# Side-chain changes in a nanobody against a nucleotidyltransferase domain protein

The target is a nucleotidyltransferase domain-containing protein from the Bacteroidota/Chlorobiota group.

Target sequence: MVKRHNRAILIAKKYIDHLRKNNIKVEKAYLYGSYANGRAHKDSDIDIVVVSSEFKGSRYDESVRLAKLRRPINLHISPLAYNPKDFTKQNLIPYEAMTNGIRIA

Starting nanobody, numbered sequentially along the chain: QVQLQESGGGLVQAGGSLRLSCAASGTIIRLSFSGWYRQAPGKERELVASINRRGITDYADSVKGRFTISRDNAKNTVYLQMNSLKPEDTAVYYCAVVERLAGLPGLSAEYWGQGTQVTVSS

All structures and binding outcomes here are computational predictions, and none has been measured.

## 1. What happens when CDR2 gives up an aspartate?

D58A removes a binder carboxylate that hydrogen-bonds to Tyr95 on a target helix. The change is predicted to be harmless, and the starting design remains the current lead. Ala58 makes no lasting contact, which suggests that this hydrogen bond contributes little.

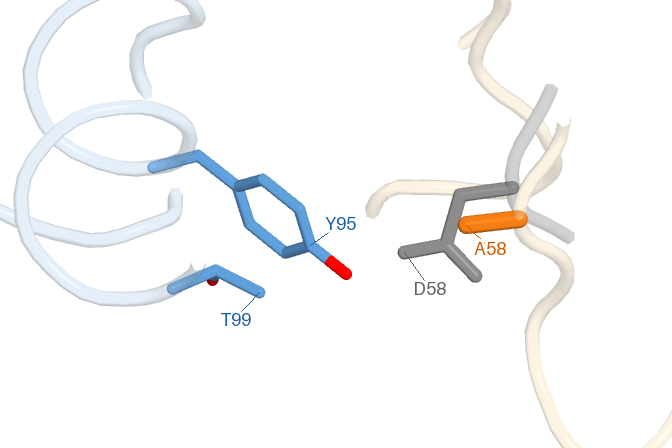
D58A near Tyr95 and Thr99, with the old side chain gray, the new one orange and target residues blue. In every panel, a dashed line is a polar contact in that particular model; the discussion ignores those that don't recur across predictions.

## 2. How does asparagine compare with serine at position 108?

S108N lengthens a CDR3 residue that only grazes the target's Leu80. This design is predicted to bind more tightly and becomes the current lead. Asn108 hydrogen-bonds to the target's Tyr32 and Asp47, probably because its amide reaches farther than serine's hydroxyl. The binder's Leu107 also picks up target Pro79, and its Glu110 picks up Ile93.

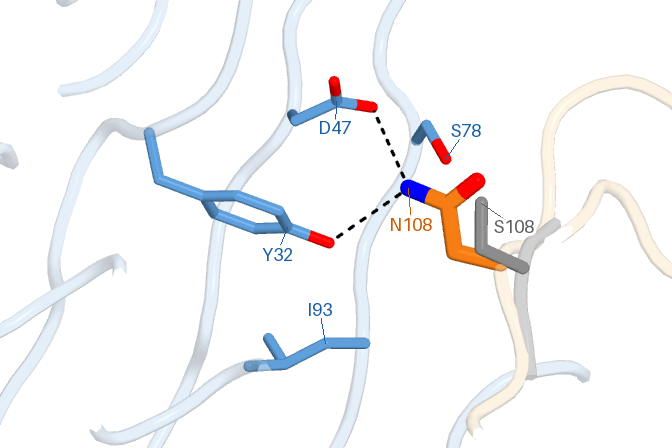
S108N with target Tyr32, Asp47, Ser78 and Ile93.

## 3. What does a nonpolar side chain do there?

N108V takes away the amide that bonds to the target's Tyr32 and Asp47. The calculation shows no clear preference, so Asn108 stays. Val108 rests against Leu80 on a target strand, and this nonpolar contact may make up for the lost hydrogen bonds.

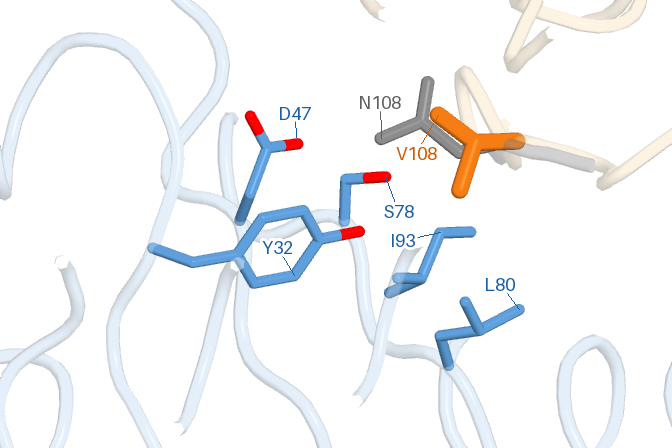
N108V with target Tyr32, Asp47 and Leu80.

## 4. What follows from proline at position 100?

R100P replaces a CDR3 arginine that forms salt bridges with the target's Asp45 and Asp47. The predicted effect is strongly negative, and the change is dropped. The model finds no reliable bound arrangement. Proline removes the positive charge facing an acidic patch and also restricts the backbone, and either could be responsible.

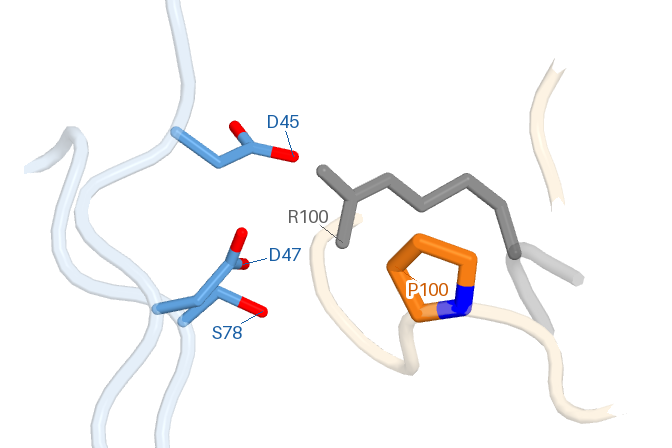
R100P with target Asp45, Asp47 and Ser78.

## 5. How does methionine compare with glutamate at position 110?

E110M alters a CDR3 residue that lies against the target's Asn91, Leu92 and Ile93, hydrogen-bonding to Tyr82 and to the backbone of Leu92 and Ile93. By the model, this design is far less likely to bind, and Glu110 stays. No dependable complex emerges. Leu92 and Ile93 begin a helix, where exposed backbone NH groups typically need an acceptor, and methionine is probably a poor substitute for glutamate's oxygens.

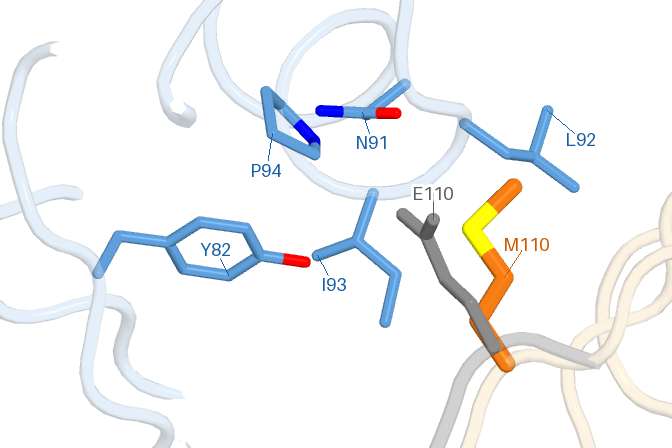
E110M laid onto the earlier design's pose, with target Tyr82, Asn91, Leu92 and Ile93.

## 6. What if position 108 has no side chain?

N108G strips away the binder group that bonds to the target's Tyr32 and Asp47. The calculation strongly disfavors the change, so it is discarded. The nanobody cannot be placed with confidence. Since serine and valine both allow a modelled complex, the likely trouble is an empty space or a floppier CDR3, more than the missing hydrogen bonds.

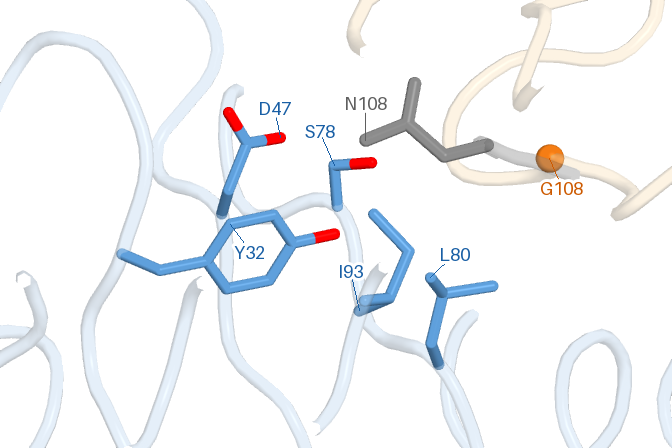
N108G with target Tyr32, Asp47 and Leu80.

## 7. What does a larger residue do at position 97?

V97L enlarges a CDR3 residue that only brushes the target's Leu92. It is predicted to be very harmful, and Val97 is kept. The bound position becomes uncertain, which so faint a contact does not explain. Val97 may help hold the loop in shape.

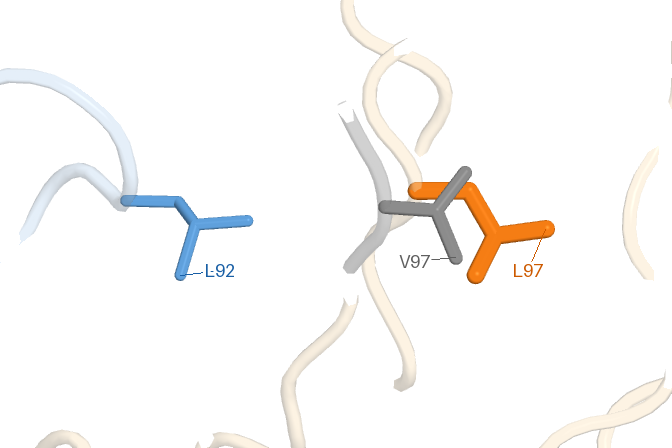
V97L with target Leu92.

## 8. How does leucine fare at position 110?

E110L puts a branched hydrocarbon in place of the binder glutamate that bonds to target Tyr82 and the Leu92 and Ile93 backbone. This design is predicted to bind much more weakly and is set aside. As with methionine, no trustworthy complex appears, again suggesting that nonpolar bulk cannot replace an acceptor here.

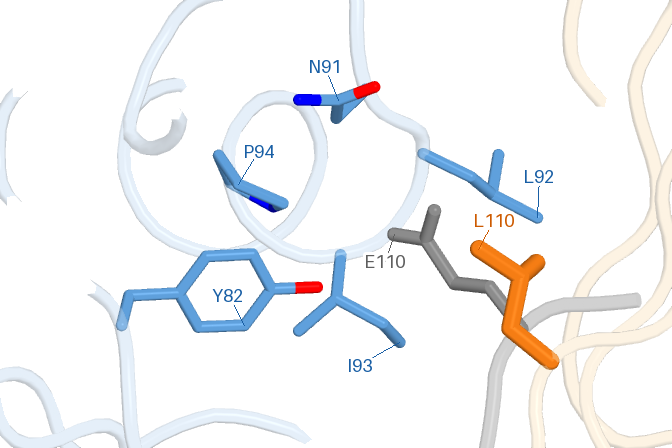
E110L with target Tyr82, Asn91, Leu92 and Ile93.

## 9. What comes of enlarging Ala96?

A96V adds bulk at the base of CDR3, where alanine touches the target's Leu92. The predicted effect is positive, and this design becomes the current lead, carrying Asn108 and Val96. Valine meets the same leucine and probably fills the space beside it more snugly. The binder's Tyr37 gains contact with target Asn91, while Glu110 loses its bond to Tyr82.

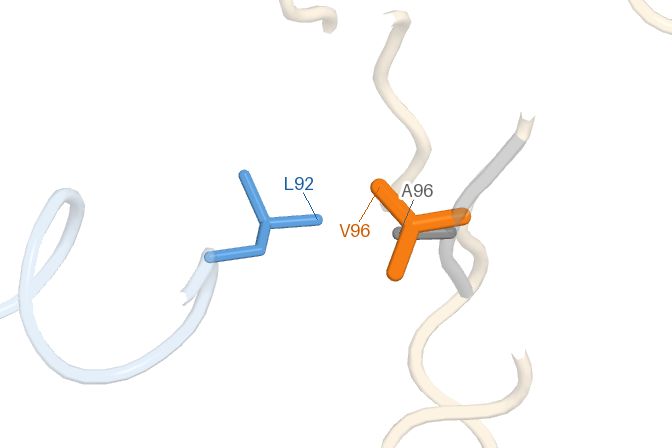
A96V with target Leu92.

## 10. What does shortening Asn52 do?

N52S trims a CDR2 residue that only skims the target's Glu96 and Asn100. The design is about as likely to bind as before, by the model, and the current lead is unchanged. Ser52 has no persistent partner, and there was probably little to lose.

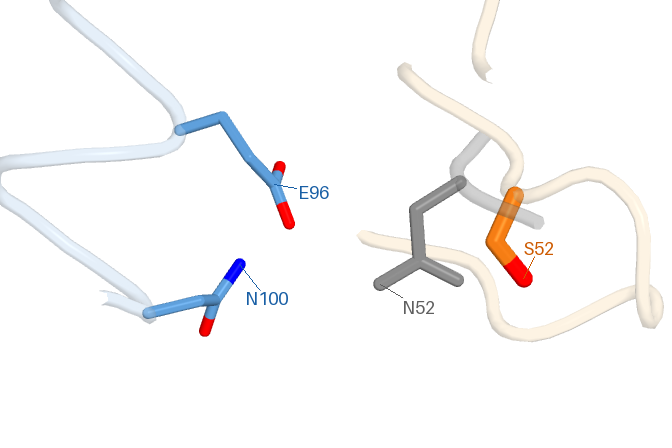
N52S with target Glu96 and Asn100.

## 11. Does the charge at position 110 matter?

E110Q neutralizes the binder glutamate that sits against target Asn91, Leu92 and Ile93 and bonds to the backbone of the latter two. The predicted effect is neutral, so Glu110 remains. Gln110 preserves all those contacts. Set beside methionine and leucine, this suggests that a well-placed acceptor oxygen matters more than the charge.

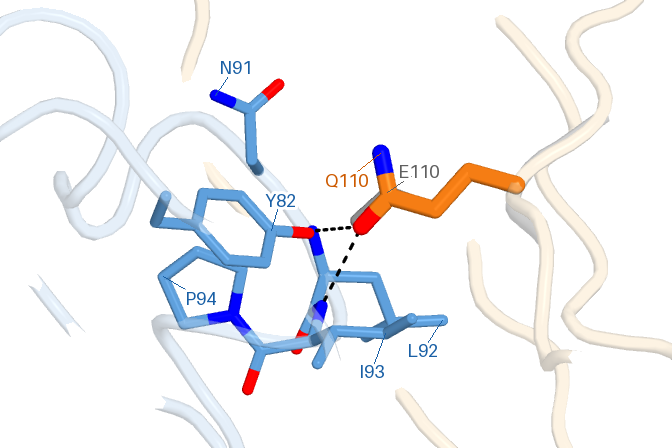
E110Q with target Asn91, Leu92, Ile93 and Pro94.

## 12. How does a longer chain fare at position 98?

V98M replaces a CDR3 valine nestled against the target's Leu92 and Ile93. The calculation disfavors it, and valine stays. Met98 keeps Ile93 but loses Leu92, and although the binder's Glu110 regains its bond to Tyr82, that does not compensate. A compact, branched side chain seems to fit this hydrophobic pair better.

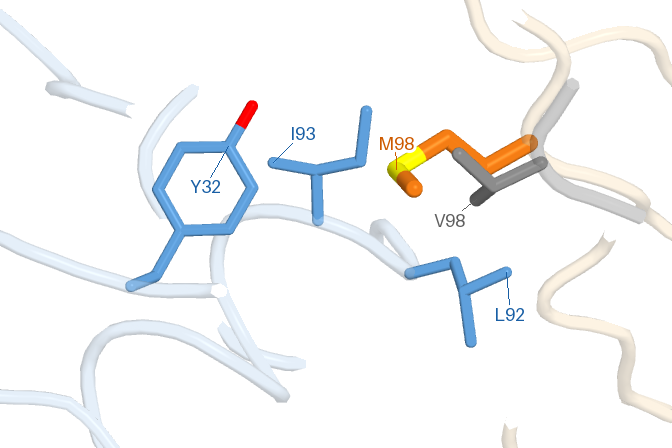
V98M with target Tyr32, Leu92 and Ile93.

## 13. What does one more carbon do at position 96?

V96I extends the binder valine that rests on the target's Leu92. This design is predicted to bind more weakly and is not carried forward. Ile96 still touches Leu92, so the contacts give no explanation. The space may be one that alanine underfills and isoleucine crowds.

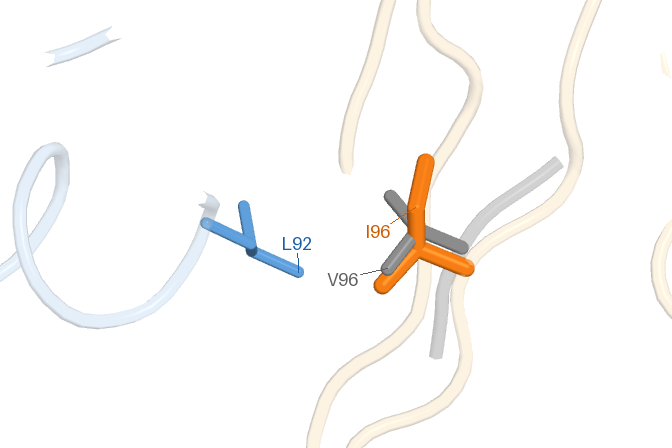
V96I with target Leu92.

## 14. What happens with an aromatic ring at position 105?

P105Y replaces a CDR3 proline that touches Ala67 on a target helix. The change is predicted to be helpful and joins Asn108 and Val96 in the current lead. Tyr105 spreads across the target's Val64, Ala67 and Lys68. Its ring probably covers more nonpolar surface, including the lysine's hydrocarbon stem, though releasing proline's backbone constraint could also contribute.

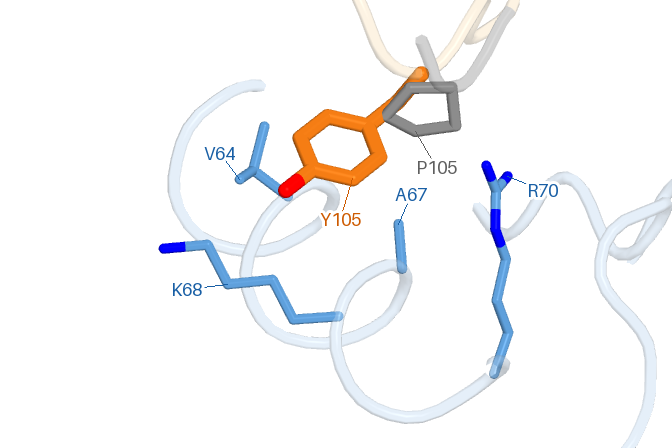
P105Y with target Val64, Ala67, Lys68 and Arg70.

## 15. How does threonine compare at position 52?

N52T changes the CDR2 asparagine, which in the current lead hydrogen-bonds to the target's Glu96. The calculation rates the two about equally, so Asn52 stays. Thr52 barely reaches Glu96. The binder also loses the salt bridge from Arg53 to target Asp47 and Leu107's contact with Val64, while its Phe33 gains Tyr32 and Ile93. These shifts may cancel, and as with serine, position 52 appears tolerant.

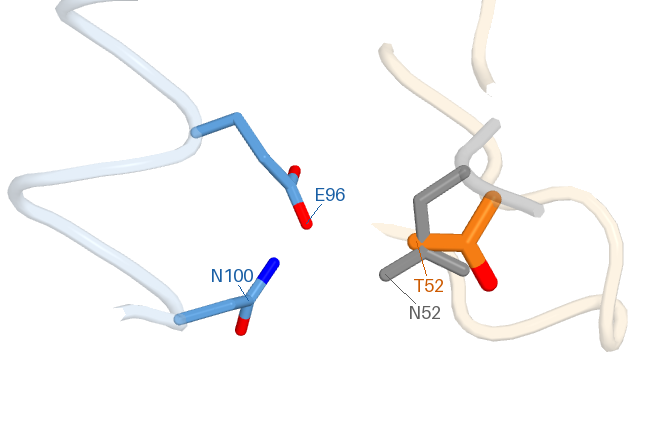
N52T with target Glu96 and Asn100.

## 16. What does a ring do opposite the target's Tyr60?

L101F replaces the CDR3 leucine that leans on that tyrosine. Predicted binding is essentially unchanged, and Leu101 is retained. Phe101 touches the same residue, and the binder's Leu107 gains contact with target Ser78. Either hydrophobic side chain seems able to cover Tyr60.

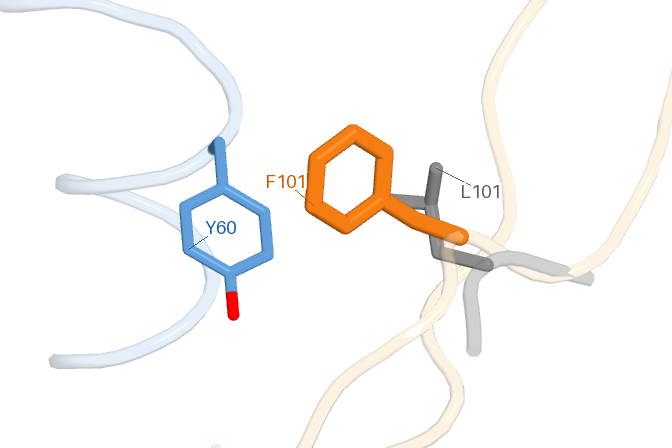
L101F with target Tyr60.

## 17. How does tyrosine fare at position 110?

E110Y puts a phenol ring where the binder's glutamate bonds to the backbone of target Leu92 and Ile93. By the model, the design is much less likely to bind, and the current lead stands. No convincing bound structure results. Tyrosine has an oxygen, but its long, rigid ring probably cannot place it where glutamate and glutamine place theirs.

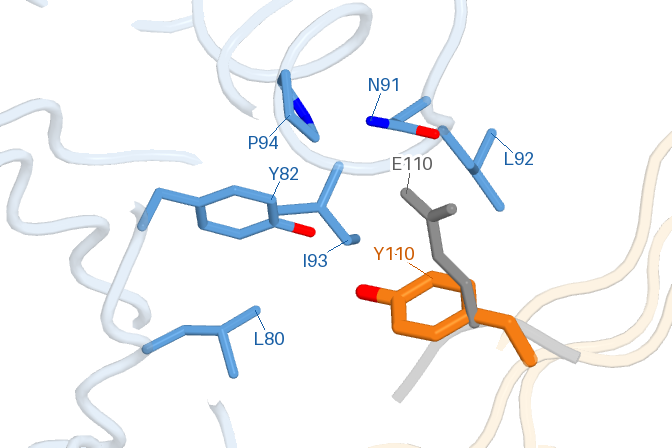
E110Y with target Tyr82, Asn91, Leu92 and Ile93.

## 18. What does a bigger ring do at position 105?

Y105W enlarges the binder tyrosine lying across target Val64, Ala67 and Lys68. The change is predicted to be harmless but no better, so Tyr105 stays. Trp105 covers the same residues and adds a hydrogen bond from its backbone to the target's Arg70. Tyrosine may already cover the useful surface.

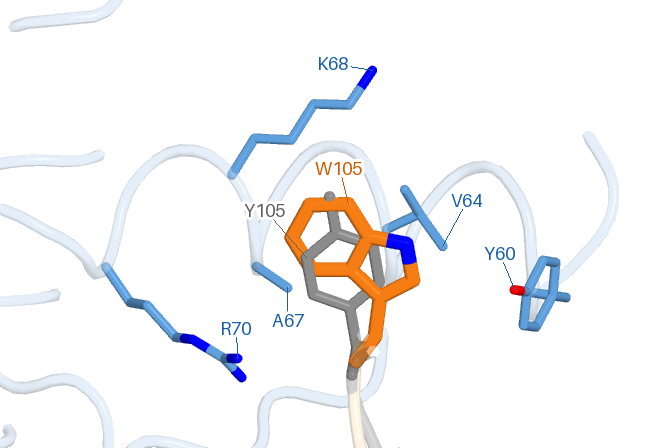
Y105W with target Val64, Ala67, Lys68 and Arg70.

## What does this target want from a binder?

The best design comes from design 14 and combines S108N, A96V and P105Y. By the model, it is far more likely to bind than the starting nanobody.

Final sequence: QVQLQESGGGLVQAGGSLRLSCAASGTIIRLSFSGWYRQAPGKERELVASINRRGITDYADSVKGRFTISRDNAKNTVYLQMNSLKPEDTAVYYCVVVERLAGLYGLNAEYWGQGTQVTVSS

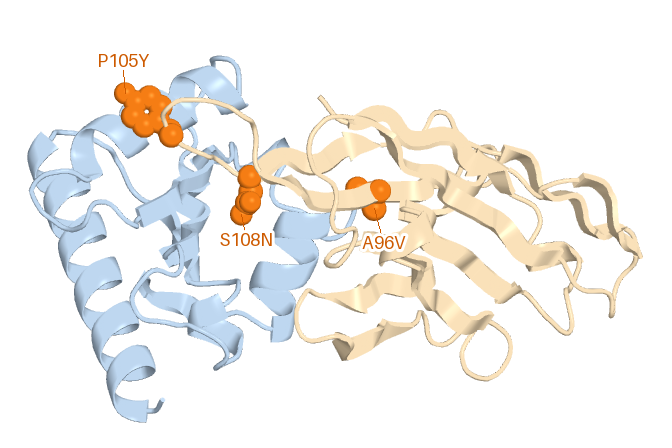
The final complex, with the target pale blue, the binder pale orange and side chains that differ from the start as orange spheres.

The predictions favor a close fit around the target's Leu92 and Ile93. Valines at binder positions 96 and 98 supply compact nonpolar packing, and glutamate or glutamine at 110 accepts hydrogen bonds from the target backbone. Framework residues Tyr37, Glu44 and Arg45 engage the adjoining target loop from Lys89 to Asn91, though they were never varied.

Along the target helix from Tyr60 to Lys68, the calculation favors tyrosine or tryptophan at binder position 105 and accepts leucine or phenylalanine at 101. Position 108 does best with asparagine reaching target Tyr32 or valine touching Leu80. Arg100 faces the target's acidic Asp45 and appears worth keeping, although only proline was tried in its place. Positions 52 and 58 tolerate the small replacements tested.

The predictions argue against longer side chains at binder positions 96 to 98, proline at 100, glycine at 108, and methionine, leucine or tyrosine at 110.